Designing an antibody Fv against a PDZ domain-containing protein

The target is a PDZ domain-containing protein from Clupeocephala.

Target sequence: MSKVIQKKNHWTTKVNECAVLKDARGDLNVQLLGGAENGEFAYIGQVNDGVVVYKNGKLTEGALILEVENLPISGLPLYDVQTVIKNCSGPIRLRTVRQGKR

Starting Fv, with VH and VL each numbered sequentially: VH: QVQLVQSGGGVVQPRRSLRLSCAASGFTLRKEFIHWVRQAPGKGLEWVAVILGSSNRTYYADSVKGRFTVSRDNSKNTLYLQMNSLRAEDTSVYYCARLEELSTPGGGERAALVTWGQGTLVTVSS VL: QPVLTQPPSASGSPGQRVTISCSGSSSDFEYTDMNWYQQLPGTAPKLLIYSNNNRPSGVPDRFSGSKSGTSASLAISGLQSEDEAVYYCAASLGLGRNGVVFGGGTKLTVL

The two are predicted to dock like this:
Amino acid sequence: MSKVIQKKNHWTTKVNECAVLKDARGDLNVQLLGGAENGEFAYIGQVNDGVVVYKNGKLTEGALILEVENLPISGLPLYDVQTVIKNCSGPIRLRTVRQGKR
Amino acid sequence: QVQLVQSGGGVVQPRRSLRLSCAASGFTLRKEFIHWVRQAPGKGLEWVAVILGSSNRTYYADSVKGRFTVSRDNSKNTLYLQMNSLRAEDTSVYYCARLEELSTPGGGERAALVTWGQGTLVTVSS
Amino acid sequence: QPVLTQPPSASGSPGQRVTISCSGSSSDFEYTDMNWYQQLPGTAPKLLIYSNNNRPSGVPDRFSGSKSGTSASLAISGLQSEDEAVYYCAASLGLGRNGVVFGGGTKLTVL
Repeated sequence: MSKVIQKKNHWTTKVNECAVLKDARGDLNVQLLGGAENGEFAYIGQVNDGVVVYKNGKLTEGALILEVENLPISGLPLYDVQTVIKNCSGPIRLRTVRQGKR
Repeated sequence: QVQLVQSGGGVVQPRRSLRLSCAASGFTLRKEFIHWVRQAPGKGLEWVAVILGSSNRTYYADSVKGRFTVSRDNSKNTLYLQMNSLRAEDTSVYYCARLEELSTPGGGERAALVTWGQGTLVTVSS
Repeated sequence: QPVLTQPPSASGSPGQRVTISCSGSSSDFEYTDMNWYQQLPGTAPKLLIYSNNNRPSGVPDRFSGSKSGTSASLAISGLQSEDEAVYYCAASLGLGRNGVVFGGGTKLTVL
């Protein structure tokens, strides 16, 4: 695609924000994948739509994770990202971006 | 036996620096989330900082950001709190504490500060 | 900034039941776990209750916790002289926001 088309599409595309509640077991019911130890950006895997509970917003499978609880997580191993989530006992705020492909 | 043994406190003048140590015994510090919590004399507990697992990324309370630095030396199994530009309001007992996972009756796990160091007094006196 | 408010003091006689309240200042505390710490004079804090109502190994069952909405309570039944300590509620709101928020502490006096 030309730069003009990509610029227009990027201009209208924004970061998604959501807050996901933990269930009684402490689970978000959202699979996290990737991470620095796998040579990948962290991203959203399977979202168990029948079980996951949002305070606001919604997650999309495949979305890249930019921040967890206001912490930029770029360059973190997935283990650290998961432990940041475990350290917070309330709703988990996530900033994500859908991977830009047609 | 799992322990965090602290050292390095003392009396210092304002605007000076001090480094506290927190040595781990009975476990390897390398992948642990360790918090620093302080307590002014006669006052309550105040969260100060945390160092994350293997990344060594650190986060700080606004009251100390830019002045305090947490670091980890895995070869000595020891955590350090470097305190610069000290102020009178930094006078406190400083604790290091380990974030640990505990089981719940539902089969889940929850995190809490379980292993605490014995505390180190820092007095900033003009 | 989110605040946990506790009464500064509480008292009771041996054998009595006392409760210590902990009130969160904002909706941020509504879905958070509450932990409780006991601090005996001259010692480091010790985890007493985690995730609202669970006791770590070694904590007697006369200590109990509960949480409803943004408010939590620690109850101590069969009060004993060794329970004289300061008690803190605490909640972790996230490392990128406020870290761990502690209540102001409640000094419990026995007799």

All structures and binding effects here are model predictions, and experiments might show something different.

Round 1. What does VL S92W, in CDR-L3, do to the starting design?

Result: The predicted effect is negative. The serine hydrogen-bonds to target N87 and S89, whereas the tryptophan variant cannot be placed reliably on the target. A bulky ring probably fits this polar spot badly. The starting Fv remains the working design.

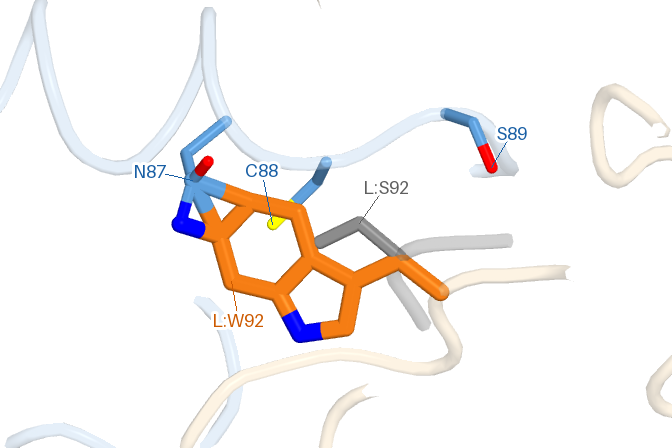
VL S92W beside target N87, C88 and S89, with the old side chain gray, the new one orange and the target blue. Each close-up shows one of several predicted models, with close polar atoms joined by dashes; the text follows the consensus of the predictions, so the two can differ.

Round 2. How do VH G107E, VL L93Y and VL L95F fare together?

Result: The variant is a poorer predicted binder and is dropped. Originally, the backbone of VH G107 bonds to target R25, VL L93 grazes target E69 and C88, and VL L95 rests on target L71 and N87. The new binding geometry is uncertain, and no single swap can be blamed.

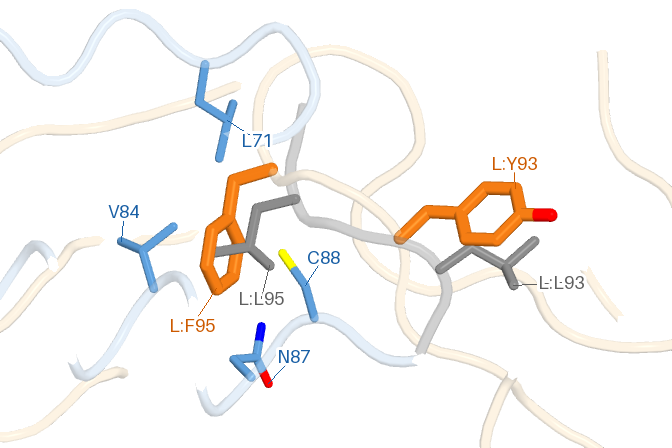
VL L95F and L93Y with target L71, V84, N87 and C88.

Round 3. What follows from combining VH L52G, VH G108V and VL D33E?

Result: The combination is predicted to impair binding severely and is discarded. VH L52 had covered target V84, VH G108 had brushed target R25, and VL D33 had packed and hydrogen-bonded against target S89. Losing the leucine's hydrophobic surface may matter, but no dependable pose emerges to check this.

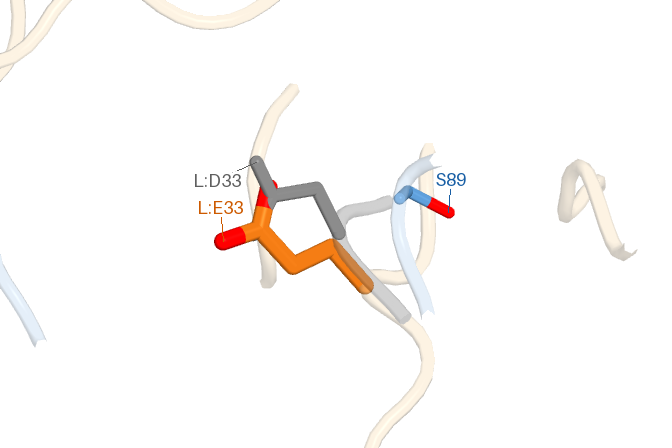
VL D33E next to target S89.

Round 4. What happens with VH G53P in CDR-H2?

Result: The modelled interface improves greatly. Glycine hardly reaches target D80, while proline lies against target Y79 and T83. VH L52 gains packing on target L76 and D80, and VH S54 on target P77, although VH F33 leaves target V84. The compact ring plausibly both fills space and stiffens the loop. This becomes the working design.

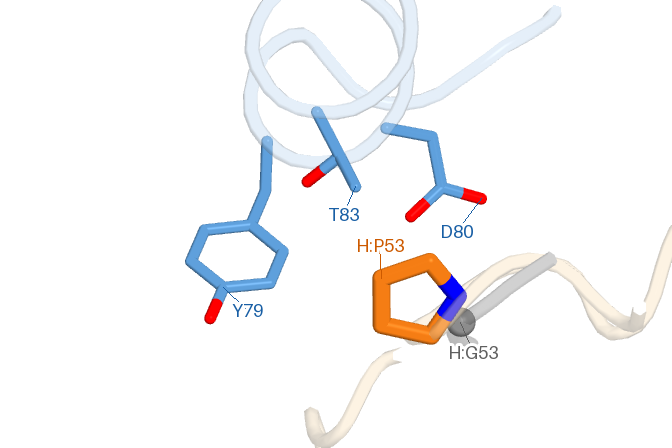
VH G53P with target Y79, D80 and T83.

Round 5. Does VL S92N make a difference?

Result: Predicted binding is essentially unchanged. Like serine, asparagine hydrogen-bonds to target N87 and the backbone of target S89. It adds packing on N87 but gives up some bonding to S89, apparently an even trade. Serine stays.

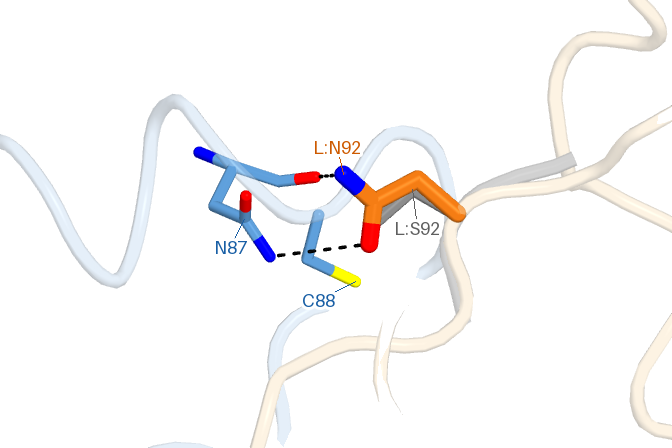
VL S92N beside target N87 and C88.

Round 6. What is the joint effect of VH S54D, VL T32Y and VL G99A?

Result: They are predicted to stabilize the complex, and all enter the working design. VL Y32 spreads over target C88, G90 and P91, where threonine met only G90. The backbones of VL A99 and L93 gain hydrogen bonds to target N87. VH D54 keeps its packing on target P77 and its backbone bond to target D80, but lacks serine's side-chain bond. Meanwhile, VL S92 loses its bonds to N87, and VH L52 leaves target V84. The credit cannot be divided among the swaps.

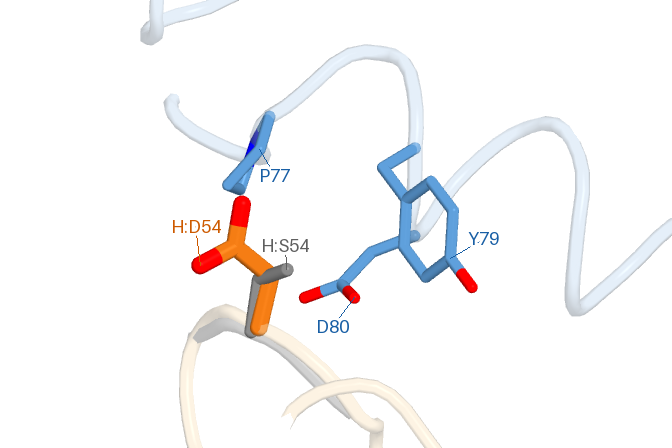
VH S54D with target P77, Y79 and D80.

Round 7. What comes of VL G96N in CDR-L3?

Result: The predicted effect is neutral. Glycine skims target E69 and L71, and asparagine settles against target N70 and L71. The added contact brings no clear gain, so glycine is retained.

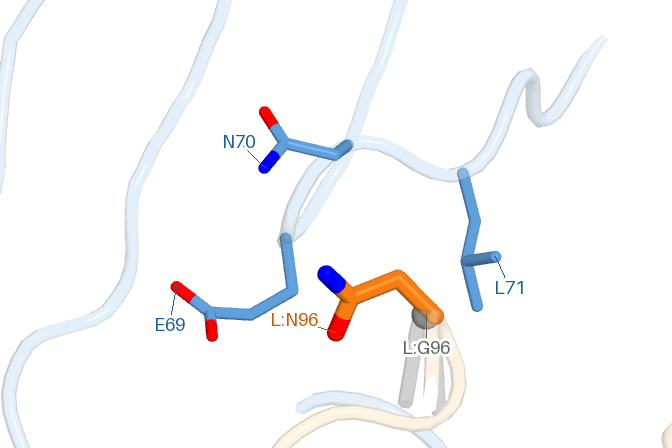
VL G96N near target E69, N70 and L71.

Round 8. How does the complex respond to VH H35Y in CDR-H1?

Result: The modelled interface deteriorates. Tyrosine hydrogen-bonds to target N87 as histidine does, but the backbones of VL L93 and A99 lose their bonds to it. VL R97 also comes close to the like-charged target R93. The longer side chain may disturb the arrangement around N87, and histidine is kept.

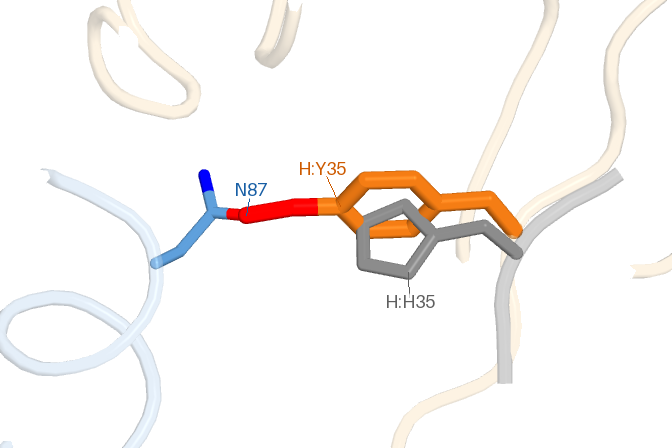
VH H35Y next to target N87.

Round 9. What does VL A99T do in CDR-L3?

Result: It is predicted to impair binding and is rejected. Alanine's backbone bond to target N87 gives way to a faint contact, and VL Y32 slips off target P91. A branched side chain may be awkward for this loop.

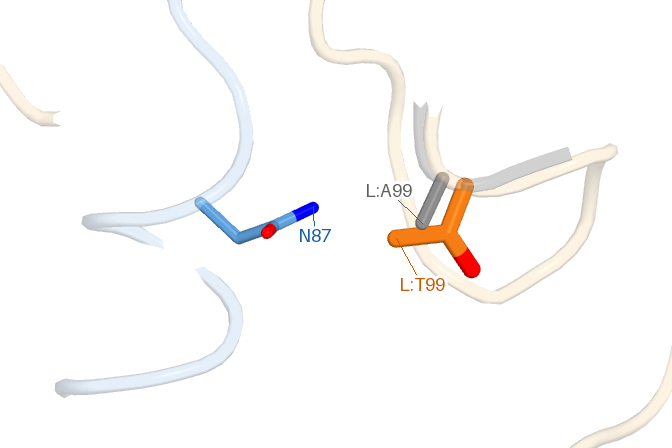
VL A99T next to target N87.

Round 10. How do VH P53G, VL Y32I and VL S92Q perform as a set?

Result: The predicted effect is negative, and the set is dropped. VH G53 trades packing on target Y79 and T83 for a backbone bond to target D80, and VL I32 reaches only target G90. VH R57 also loses its bond to target P72. In return, VL Q92 bonds to the backbone of target N87, and VL R97 forms a salt bridge with target E69. Given round 4, removing proline probably contributes to the decline.

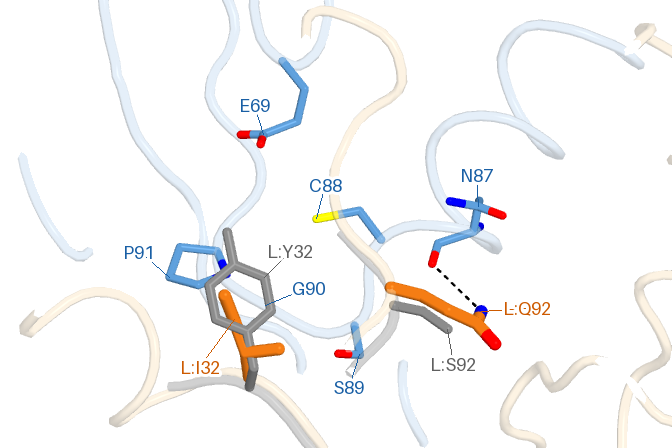
VL Y32I and S92Q with target E69, N87, C88, S89, G90 and P91.

Round 11. What about VH L52H in CDR-H2?

Result: This is a far poorer predicted binder. Leucine sits against target L76 and D80, while the histidine variant finds no trustworthy pose. A flat, polar ring presumably substitutes badly for an aliphatic side chain here. Leucine stays.

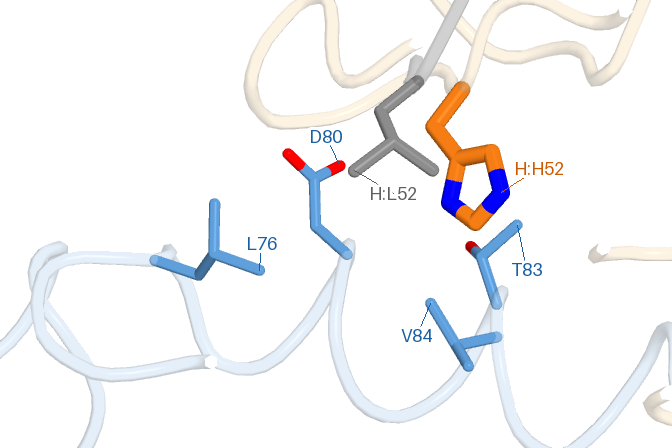
VH L52H laid onto the earlier design's pose, with target L76, D80, T83 and V84.

Round 12. What changes with VH D54E?

Result: Predicted binding stays about level. Glutamate preserves the packing on target P77 and the backbone bond to target D80, and adds contact with target Y79. Elsewhere, VH G106 bonds to target R25 and VL R97 pairs with target E69, without evident benefit. Either acid seems acceptable, and aspartate remains.

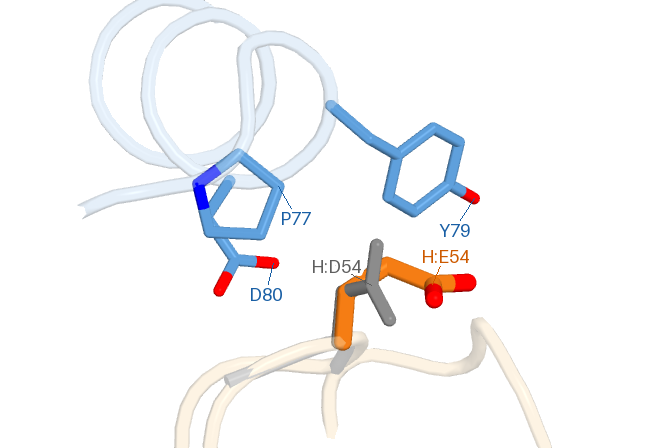
VH D54E with target P77, Y79 and D80.

Round 13. What does VL S92Q do by itself?

Result: It is predicted to improve binding and joins the working design. Since round 6, serine has bonded only to target S89. Glutamine keeps the backbone pairing with S89 and hydrogen-bonds to both the side chain and backbone of target N87, probably helped by its reach. Asparagine also bonded to N87 in round 5, but serine still did so then. The decline in round 10 thus likely came from the accompanying swaps.

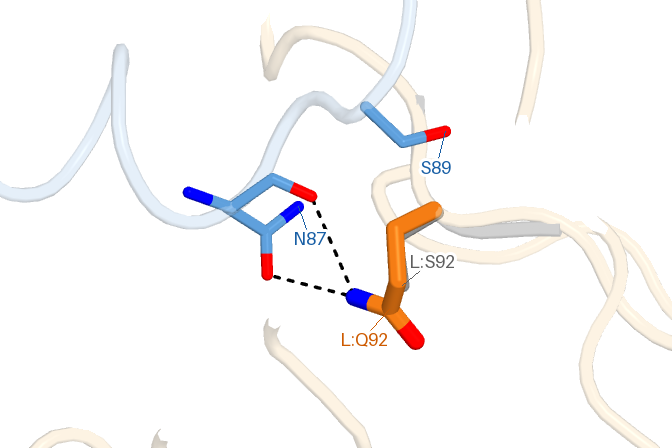
VL S92Q with target N87 and S89.

Round 14. What happens when VH L99Q, VL Q92I and VL A99S are combined?

Result: They are predicted to destabilize the complex greatly and are discarded. All the original residues meet target N87, VH L99 by packing and the VL pair by hydrogen bonds. Isoleucine cannot supply glutamine's side-chain bonds, but with no reliable pose and several swaps, the cause remains open.

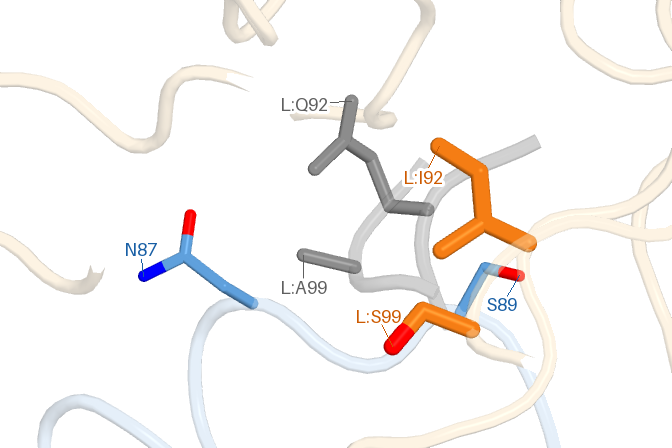
VL Q92I and A99S with target N87 and S89.

Round 15. What is the effect of VH R57E in CDR-H2?

Result: The modelled interface deteriorates sharply, so arginine stays. Glutamate still touches target L76 but loses the hydrogen bonds to the backbone of target P72 and S74, and VH K31 no longer packs on target Y79. Backbone carbonyls need a donor, which arginine offers and a carboxylate does not.

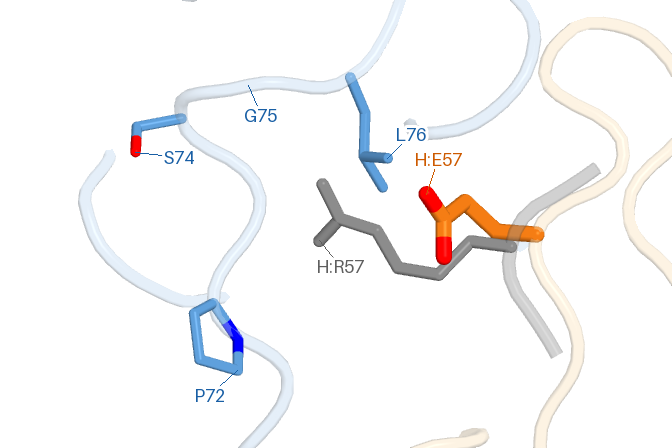
VH R57E with target P72, S74, G75 and L76.

Round 16. How does VH P53L fare?

Result: The predicted effect is strongly negative, and proline is kept. Leucine makes no lasting target contact in place of proline's packing on target Y79 and T83. VH K31 also loses Y79, and VH L52 leaves target L76. Since both glycine and leucine fall well short, proline's shape and rigidity seem to matter more than hydrophobic bulk.

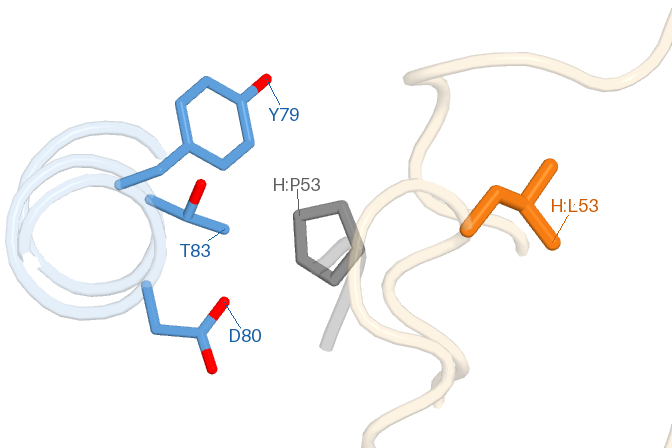
VH P53L with target Y79, D80 and T83.

The best design overall comes from round 13 and carries VH G53P and S54D with VL T32Y, S92Q and G99A. It is a far better predicted binder than the start, and its interface is modelled with confidence.

Final Fv: VH: QVQLVQSGGGVVQPRRSLRLSCAASGFTLRKEFIHWVRQAPGKGLEWVAVILPDSNRTYYADSVKGRFTVSRDNSKNTLYLQMNSLRAEDTSVYYCARLEELSTPGGGERAALVTWGQGTLVTVSS VL: QPVLTQPPSASGSPGQRVTISCSGSSSDFEYYDMNWYQQLPGTAPKLLIYSNNNRPSGVPDRFSGSKSGTSASLAISGLQSEDEAVYYCAAQLGLGRNAVVFGGGTKLTVL

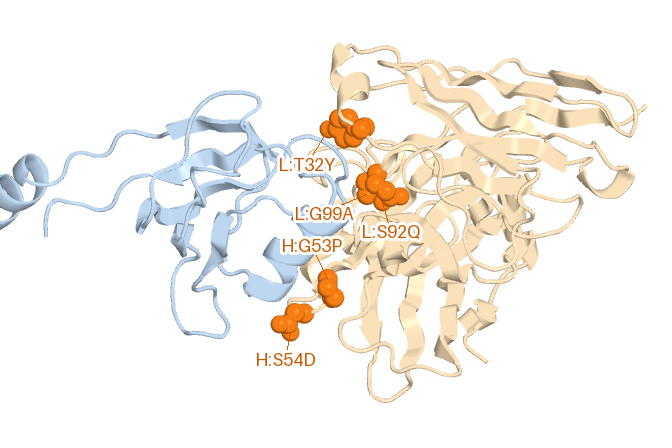
The whole final complex, with the target pale blue, the binder pale orange and side chains that differ from the start as orange spheres.

Against this target, the predictions favor a close-fitting CDR-H2: proline at VH 53 on target Y79 and T83, leucine at VH 52 on target L76 and D80, and arginine at VH 57 donating to the backbone of target P72 and S74. Around target N87, they favor hydrogen bonds from histidine at VH 35, glutamine at VL 92 and the backbone of a small alanine at VL 99. Tyrosine at VL 32 covers target C88, G90 and P91, though its contribution is never isolated. VH 54 accepts either acid, and VL 96 accepts glycine or asparagine.

The predictions argue against large aromatics at VH 35 or VL 92, threonine at VL 99, histidine at VH 52, glycine or leucine at VH 53, and glutamate at VH 57.